# Side-chain changes in a minibinder directed at a phage head completion protein

## The starting interface

The starting design was a helical minibinder of 67 residues, modelled against a phage head completion protein from Bacilli. The target sequence may represent a single domain of that protein.

Target sequence: MRTWIVFFKYKPIEGPEPGEEEEEELFGCWAKVDQVWSKDVELAKSNGTLTDVTITIRDPQGDYYPSNKDHITISAPQYQNVTFNVKHIQPDMQNKDFIKVIAEVMS

Starting binder sequence: QNSEQYKKNLIAMHNHMGKLLDIVLDEPSPKKKAKLTAIALKKIRKAAKKYKIKDVALLIKHFKKQL

The two are predicted to dock like this:
């Protein structure tokens, strides 16, 4: 099932007061969200560090270029209030119209 | 409707559209896929009224980009 996700970045709030940031939405789309490798998931669960997901999206083709500096929110109950960091972007070797984004939990 | 209810409605709308998108993309026949797309768009507009979605045109644009 495809789930709505949003790519965003943090940017400083304009004005005289430093240190505050706001979220800037970069791109929204439906994605397939899968956990990274079941053996790695078992190790992460045992260490209390289950963090990684693989996100498959249709290649935005110039509308947006994902960056490893970008962040993701996933519109699903299990990811409510969870922010992800983009780790890697790679083509989907089995479906050339898609790309895969590897992301990890940020906090 | 208040902000918290709108957030829940938007999530429900996104989930509904995701299910419709799966149905359309799983259809291999171009003719049947076009028919399913038309049906999906009608359902999306109806659900958007039910959930009081503020920017239906933007959501439809995103949906069509997946096709």
């Amino acid at each position: 099932m495809r789930t709505w996700i949003v790519f965003f970045k943090y940017k400083p709030i304009e004005g005289p007061e430093p240190g505050e940031e706001e979220e800037e939405e970069l791109f929204g789309c439906w994605a397939k969200v899968d956990q990274v490798w079941s053996k790695d998931v078992e190790l992460a669960k045992s260490n209390g560090t289950l963090t990684d997901v693989t996100i498959t999206i249709r290649d935005p083709q110039g509308d947006y270029y994902p960056s490893n500096k970008d962040h993701i929110t996933i519109s699903a109950p299990q990811y409510q209030n969870v922010t992800f960091n983009v780790k890697h972007i790679q083509p989907d070797m089995q479906n050339k119209d898609f790309i895969k984004v590897i992301a990890e939990v940020m906090s | 409707q208040n902000s918290e209810q709108y957030k829940k409605n938007l999530i429900a709308m996104h989930n509904h559209m995701g299910k419709l998108l799966d149905i359309v993309l799983d259809e291999p026949s171009p003719k049947k896929k076009a028919k399913l797309t038309a049906i999906a768009l009608k359902k999306i507009r109806k659900a958007a009224k039910k959930y009081k979605i503020k920017d239906v045109a933007l959501l439809i644009k995103h949906f069509k980009k997946q096709l």

All structures and binding effects described here were computed, and only experiments could confirm them.

The binder lay with helices 1 and 3 against strands and loops of the target. Binder residues M17, L21, H62 and F63 gathered around target W30, while H14 and H62 rested on target W4. Binder K19, L21, D22 and L25 met the target's N-terminal M1 and R2, with D22 forming a salt bridge to R2. Near the binder's C-terminus, K65 and Q66 reached target D63 and R58, respectively.

Each candidate was made from, and compared with, the working design, meaning the best design up to that point. All changes were in the binder.

## The surface around target M1, R2 and W30

K19L/F63Y replaced a lysine resting on target M1 and a phenylalanine lying against target W30. Predicted affinity fell sharply. The binder could no longer be placed reliably, so no new contacts could be read, and neither the lost charge nor the added hydroxyl could be singled out.

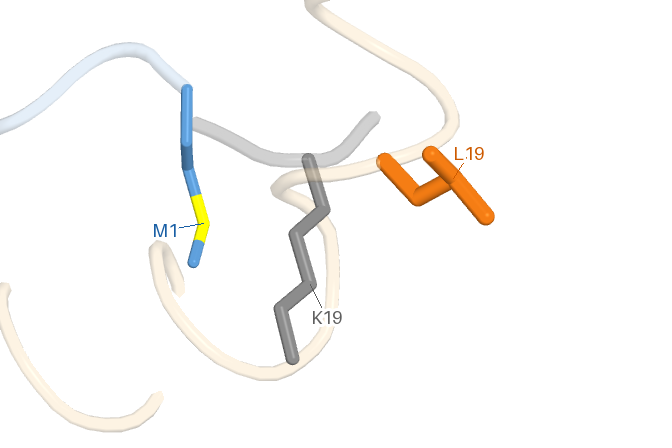
K19L beside target M1, with the old side chain in gray, the new one in orange and target residues in blue. Only one of the repeated predictions is pictured each time, with dashes for its possible hydrogen bonds; some don't hold up in repeat predictions, and the text doesn't count them.

In G18Q/K65Y, the glycine had only grazed target R2 and W30, and the lysine had formed a salt bridge with target D63. This candidate scored far below the working design and had no dependable binding mode. Glutamine may have crowded the approach of helix 1, although the change at position 65 could also have been responsible.

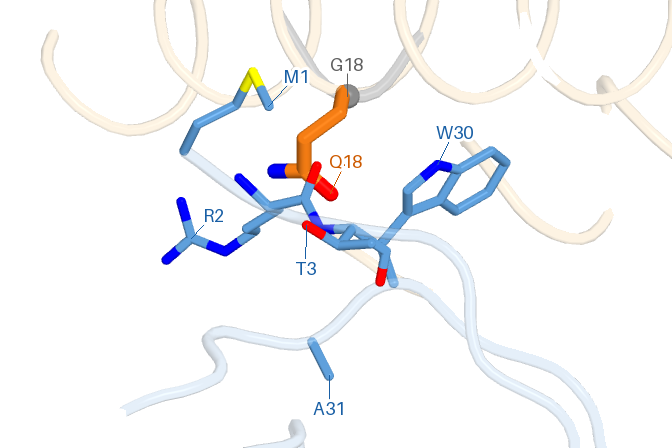
G18Q laid onto the earlier design's pose, near target M1, R2, T3, W30 and A31.

M17F/L67H altered a methionine in contact with target W30 and the terminal leucine, which lightly touched target R58. By the model, it was much less likely to bind. Its position on the target was uncertain. One possibility was that a rigid ring fitted beside W30 less readily than flexible methionine.

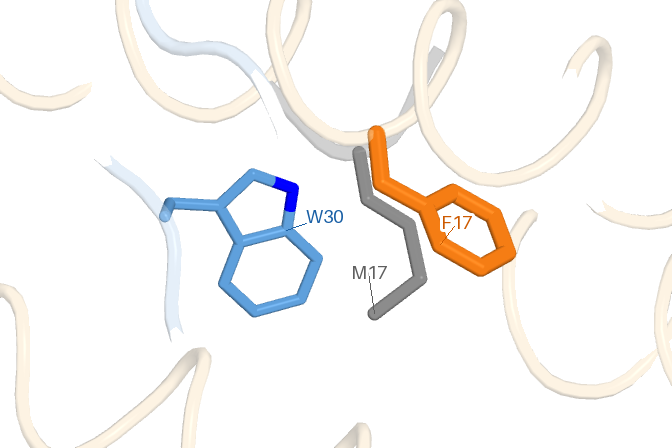
M17F next to target W30.

L21Q/Q66E changed a leucine set against target R2 and W30 and a glutamine whose backbone hydrogen-bonded to target R58. The modelled interaction got weaker. Q21 stayed on W30 but left R2. E66 kept the R58 bond, contacted target C29 and bonded to the backbone of W30, and binder D22 and L67 also gained hydrogen bonds. These additions may have failed to offset the loss of leucine's nonpolar surface.

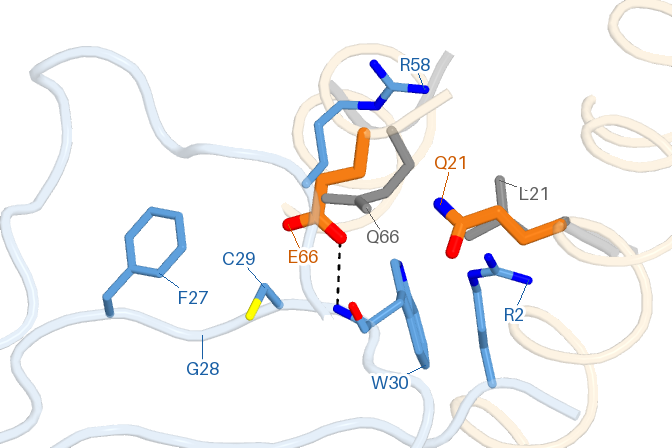
L21Q and Q66E with target R2, F27, G28, C29, W30 and R58.

## The W4 region and positions outside the interface

H14R replaced a histidine that lay on target W4 and bonded through its backbone to target W30. Predicted affinity was essentially unchanged. Arginine reproduced both contacts, probably because its long side chain could also cover an aromatic ring. A new bond from binder D22 to the backbone of target M1 brought no evident benefit.

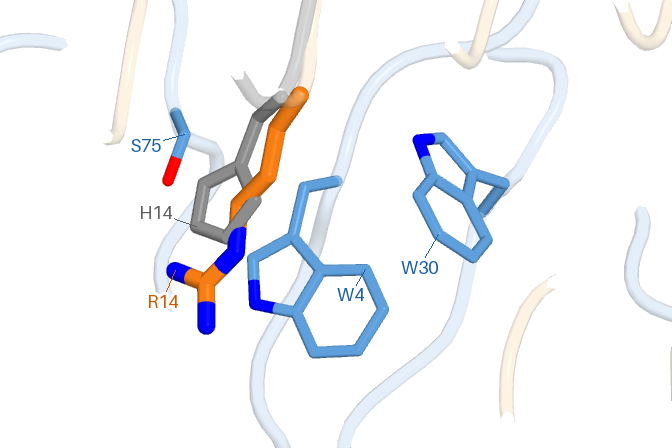
H14R with target W4, W30 and S75.

Q5E/K46E introduced glutamates in helices 1 and 2, at positions lacking any persistent target contact. It scored level with the working design, which was still the starting sequence. Neither glutamate engaged the target, which likely explained the tolerance of extra negative charge.

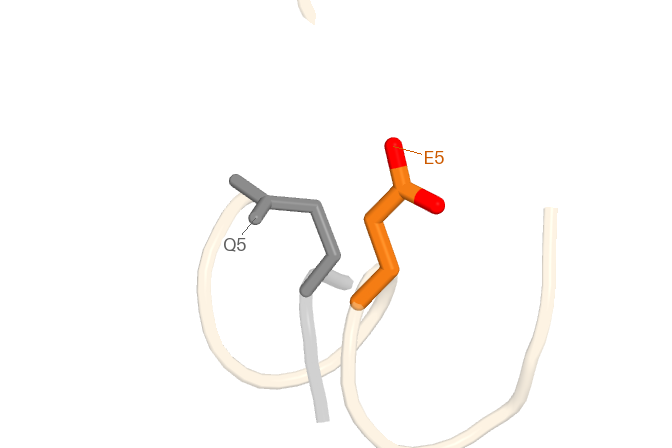
Q5E, with no target residue near enough to be drawn.

H62Q removed a helix 3 histidine that contacted target W4 and W30 and hydrogen-bonded to the backbone of target G28. Predicted affinity rose, and this candidate became the working design. Q62 retained only the contact with W30, so the contacts did not account for the gain.

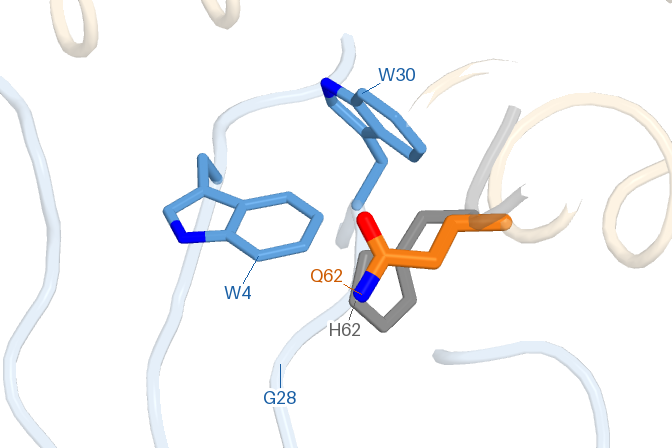
H62Q with target W4, G28 and W30.

Q62K then exchanged that glutamine, resting on target W30, for lysine. The modelled interaction was about as strong, and Q62 was kept. K62 lay on target W4 and bonded to the backbone of target G28, apparently an even trade.

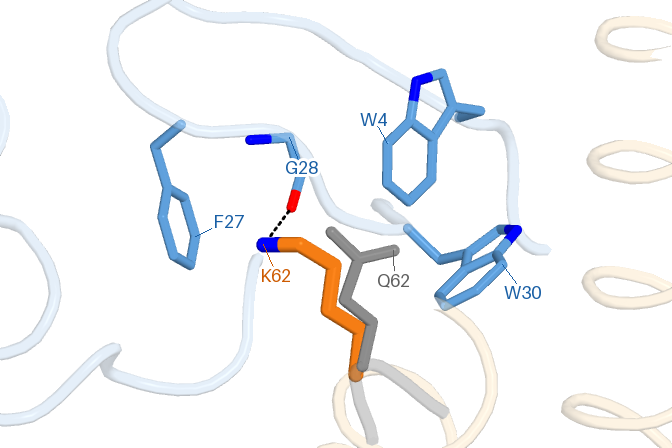
Q62K with target W4, F27, G28 and W30.

## Helix 1 and the binder's C-terminal loop

K8A/Q66V changed a lysine with no stable target contact and the glutamine whose backbone bonded to target R58. It was far inferior by the score. A8 stayed clear of the target, V66 preserved the backbone bond, and binder L67 also bonded to R58, while binder K19 came away from target M1. These modest differences did not clearly explain so large a fall.

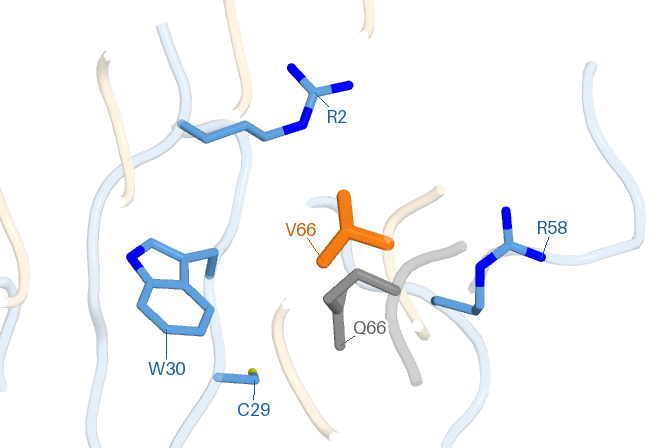
Q66V with target R2, C29, W30 and R58.

N15Q/Q66V combined the same loop change with the lengthening of an asparagine that only brushed target S75. The modelled interaction got stronger, and both changes joined H62Q in the working design.

The binder shifted on the target. Q15 bonded to the backbone of target S75 and lay against A76 and P77, V66 settled on target W30, and binder I11 gained contacts with target A76, P77 and Q80. Binder H14 lost its backbone bond to W30, and Q62 no longer rested on that ring. Glutamine's extra methylene plausibly let its amide reach the target loop. Neither change was tested alone, however, and the contrast with K8A/Q66V suggested that valine's company mattered.

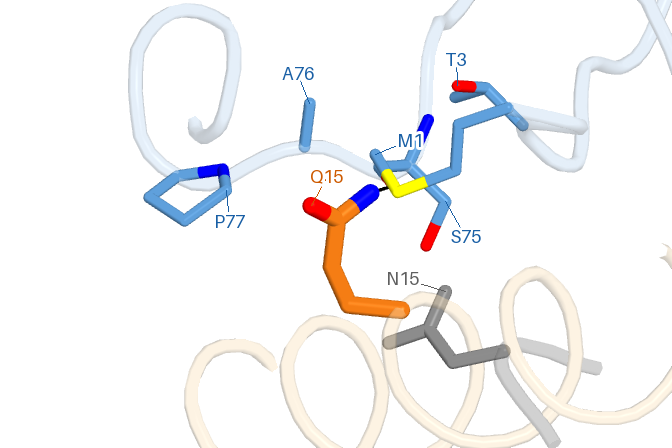
N15Q with target M1, T3, S75, A76 and P77.

Q15N/M17F shortened the glutamine now lying on target S75–P77 and replaced the methionine on target W30. Predicted affinity dropped steeply. N15 lost the loop and only skimmed target M1, while F17 remained on W30. The salt bridge from binder D22 to target R2 disappeared, and binder D55 came near the similarly charged target E25. Either change could have contributed, since the reversal gave up loop contacts and M17F had already appeared in a low-scoring candidate.

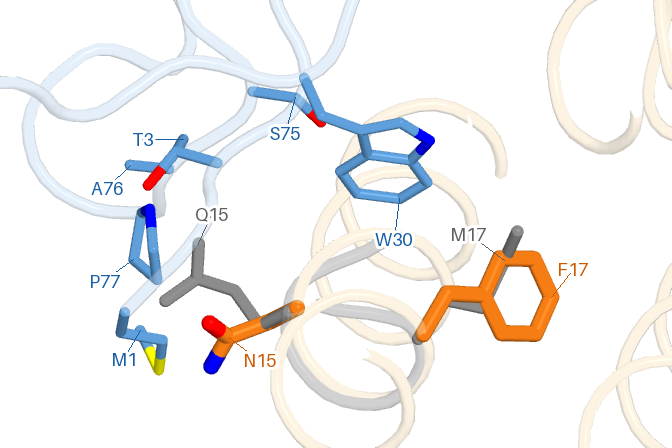
Q15N and M17F with target M1, T3, W30, S75, A76 and P77.

## The edges near target Q80, N81 and R2

K7R/L25F altered two marginal contacts, that of K7 with target Q80 and N81 and that of L25, since the shift, with target R2. The candidate was about as likely to bind, by the model, and was not adopted. R7 hydrogen-bonded to N81 and F25 lay against R2. Such peripheral contacts may have added little because they remained exposed to water.

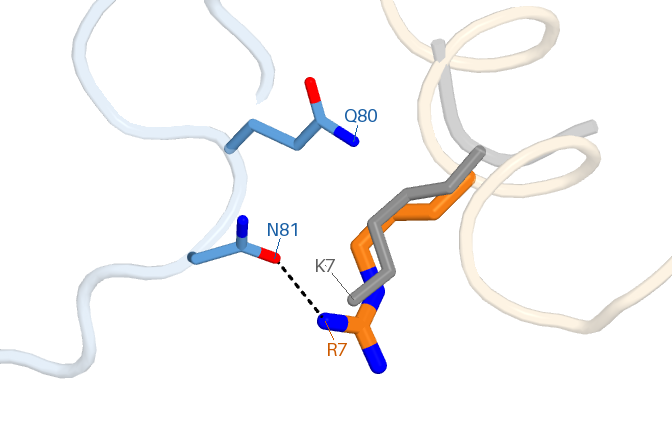
K7R near target Q80 and N81.

K7E reversed the charge of the same lysine beside target Q80 and N81. Predicted affinity held steady, and K7 was retained. Glutamate touched those residues just as lightly, suggesting that charge at this position mattered little.

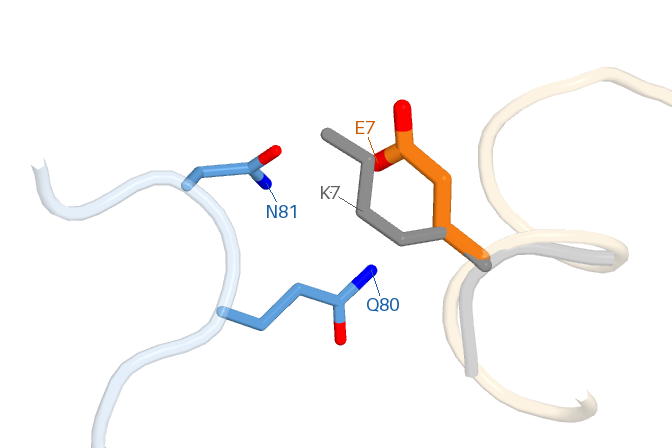
K7E near target Q80 and N81.

## The strands carrying target W4 and W30

L21S/F63N put small polar residues in place of the leucine on target R2 and W30 and a phenylalanine that now only grazed W30. It scored far below the working design, and no reliable complex emerged. As with L21Q/Q66E, lost nonpolar contact at position 21 was a plausible cause, though removing F63 might also have loosened the binder's own fold.

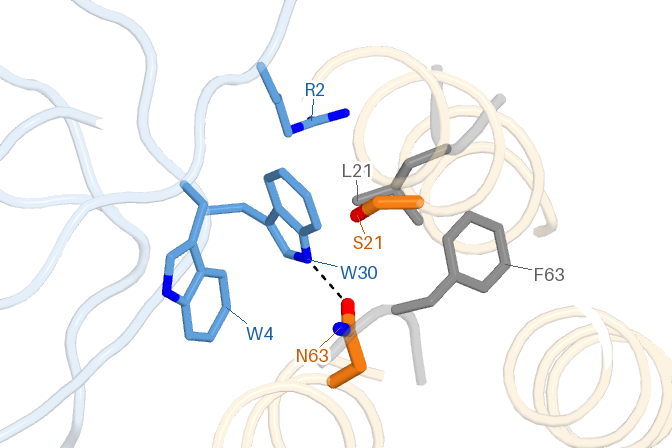
L21S and F63N with target R2, W4 and W30.

K8R/H14R changed a lysine at the fringe of target Q80 and the histidine that now contacted target W4 and S75, with a hydrogen bond to S75. The modelled interaction became much weaker. R8 made no lasting contact. R14 lay on target W4 and W30 and restored the backbone bond to W30, while binder Q62 returned to that ring and I11 lost target A76, P77 and Q80. This resembled the earlier arrangement, in which H14R had been neutral. Arginine may have become costly once there were loop contacts to lose, although K8R could not be excluded.

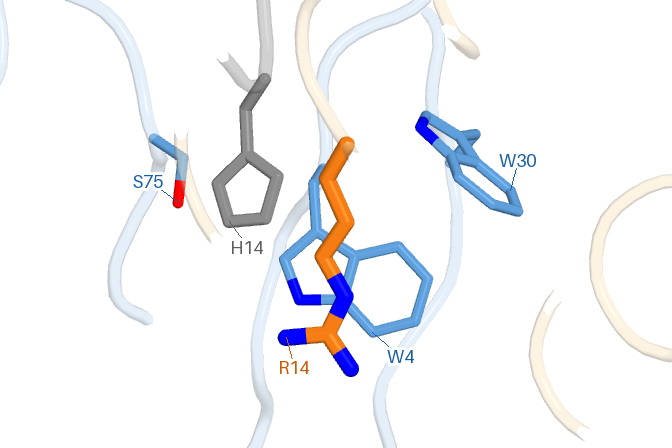
H14R with target W4, W30 and S75.

K65I replaced a lysine that now stretched across target W4, F27 and G28 and bonded to the G28 backbone. It was comparable by the score, and K65 was kept. I65 made only faint contact with target G28 and W30, while binder K7 gained a bond to the backbone of target Q80. The contacts of K65 thus appeared dispensable or readily compensated.

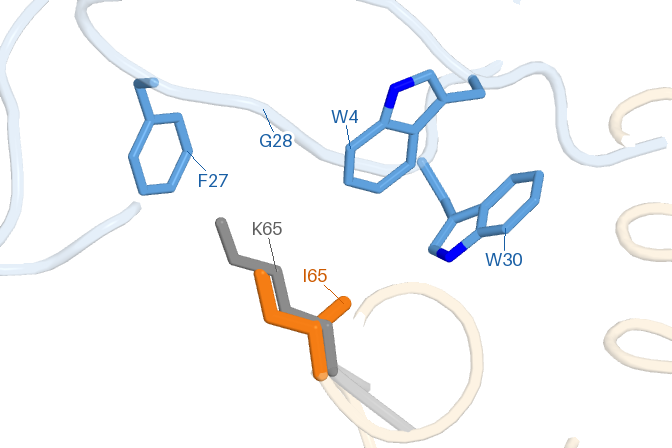
K65I with target W4, F27, G28 and W30.

## The resulting interface

The best design overall carried N15Q/H62Q/Q66V. It scored far above the starting design, and its interface was predicted with confidence.

Final binder sequence: QNSEQYKKNLIAMHQHMGKLLDIVLDEPSPKKKAKLTAIALKKIRKAAKKYKIKDVALLIKQFKKVL

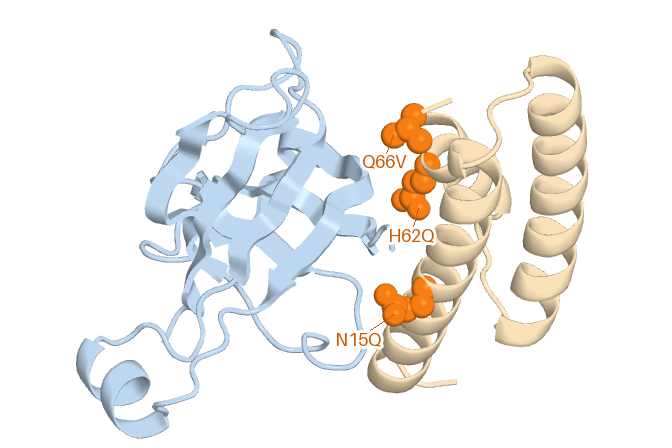
The final complex, with the target in pale blue, the binder in pale orange and side chains that differ from the start as orange spheres.

The predictions favored a binder that covered target W30 with nonpolar, nonaromatic side chains, here M17, L21 and V66, and paired an acidic D22 with target R2. They also favored engaging the target's S75–Q80 loop through a hydrophobic I11 and the hydrogen-bonding H14 and Q15. At binder position 62, beside target W4 and W30, glutamine was preferred to histidine, and lysine did about as well as glutamine. Positions 5, 7, 25 and 46 tolerated the changes tried, and position 65 accepted isoleucine.

The predictions disfavored candidates with polar replacements for L21 or F63, phenylalanine at 17, glutamine at 18, leucine at 19, or arginine at 14 once the loop was engaged. Both candidates altering K8 also scored poorly. Each of these cautions came from paired changes and was therefore tentative. Extra hydrogen bonds alone did not reliably raise predicted affinity, and the favored design was one that reached the target loop while keeping its hold on W30 and R2.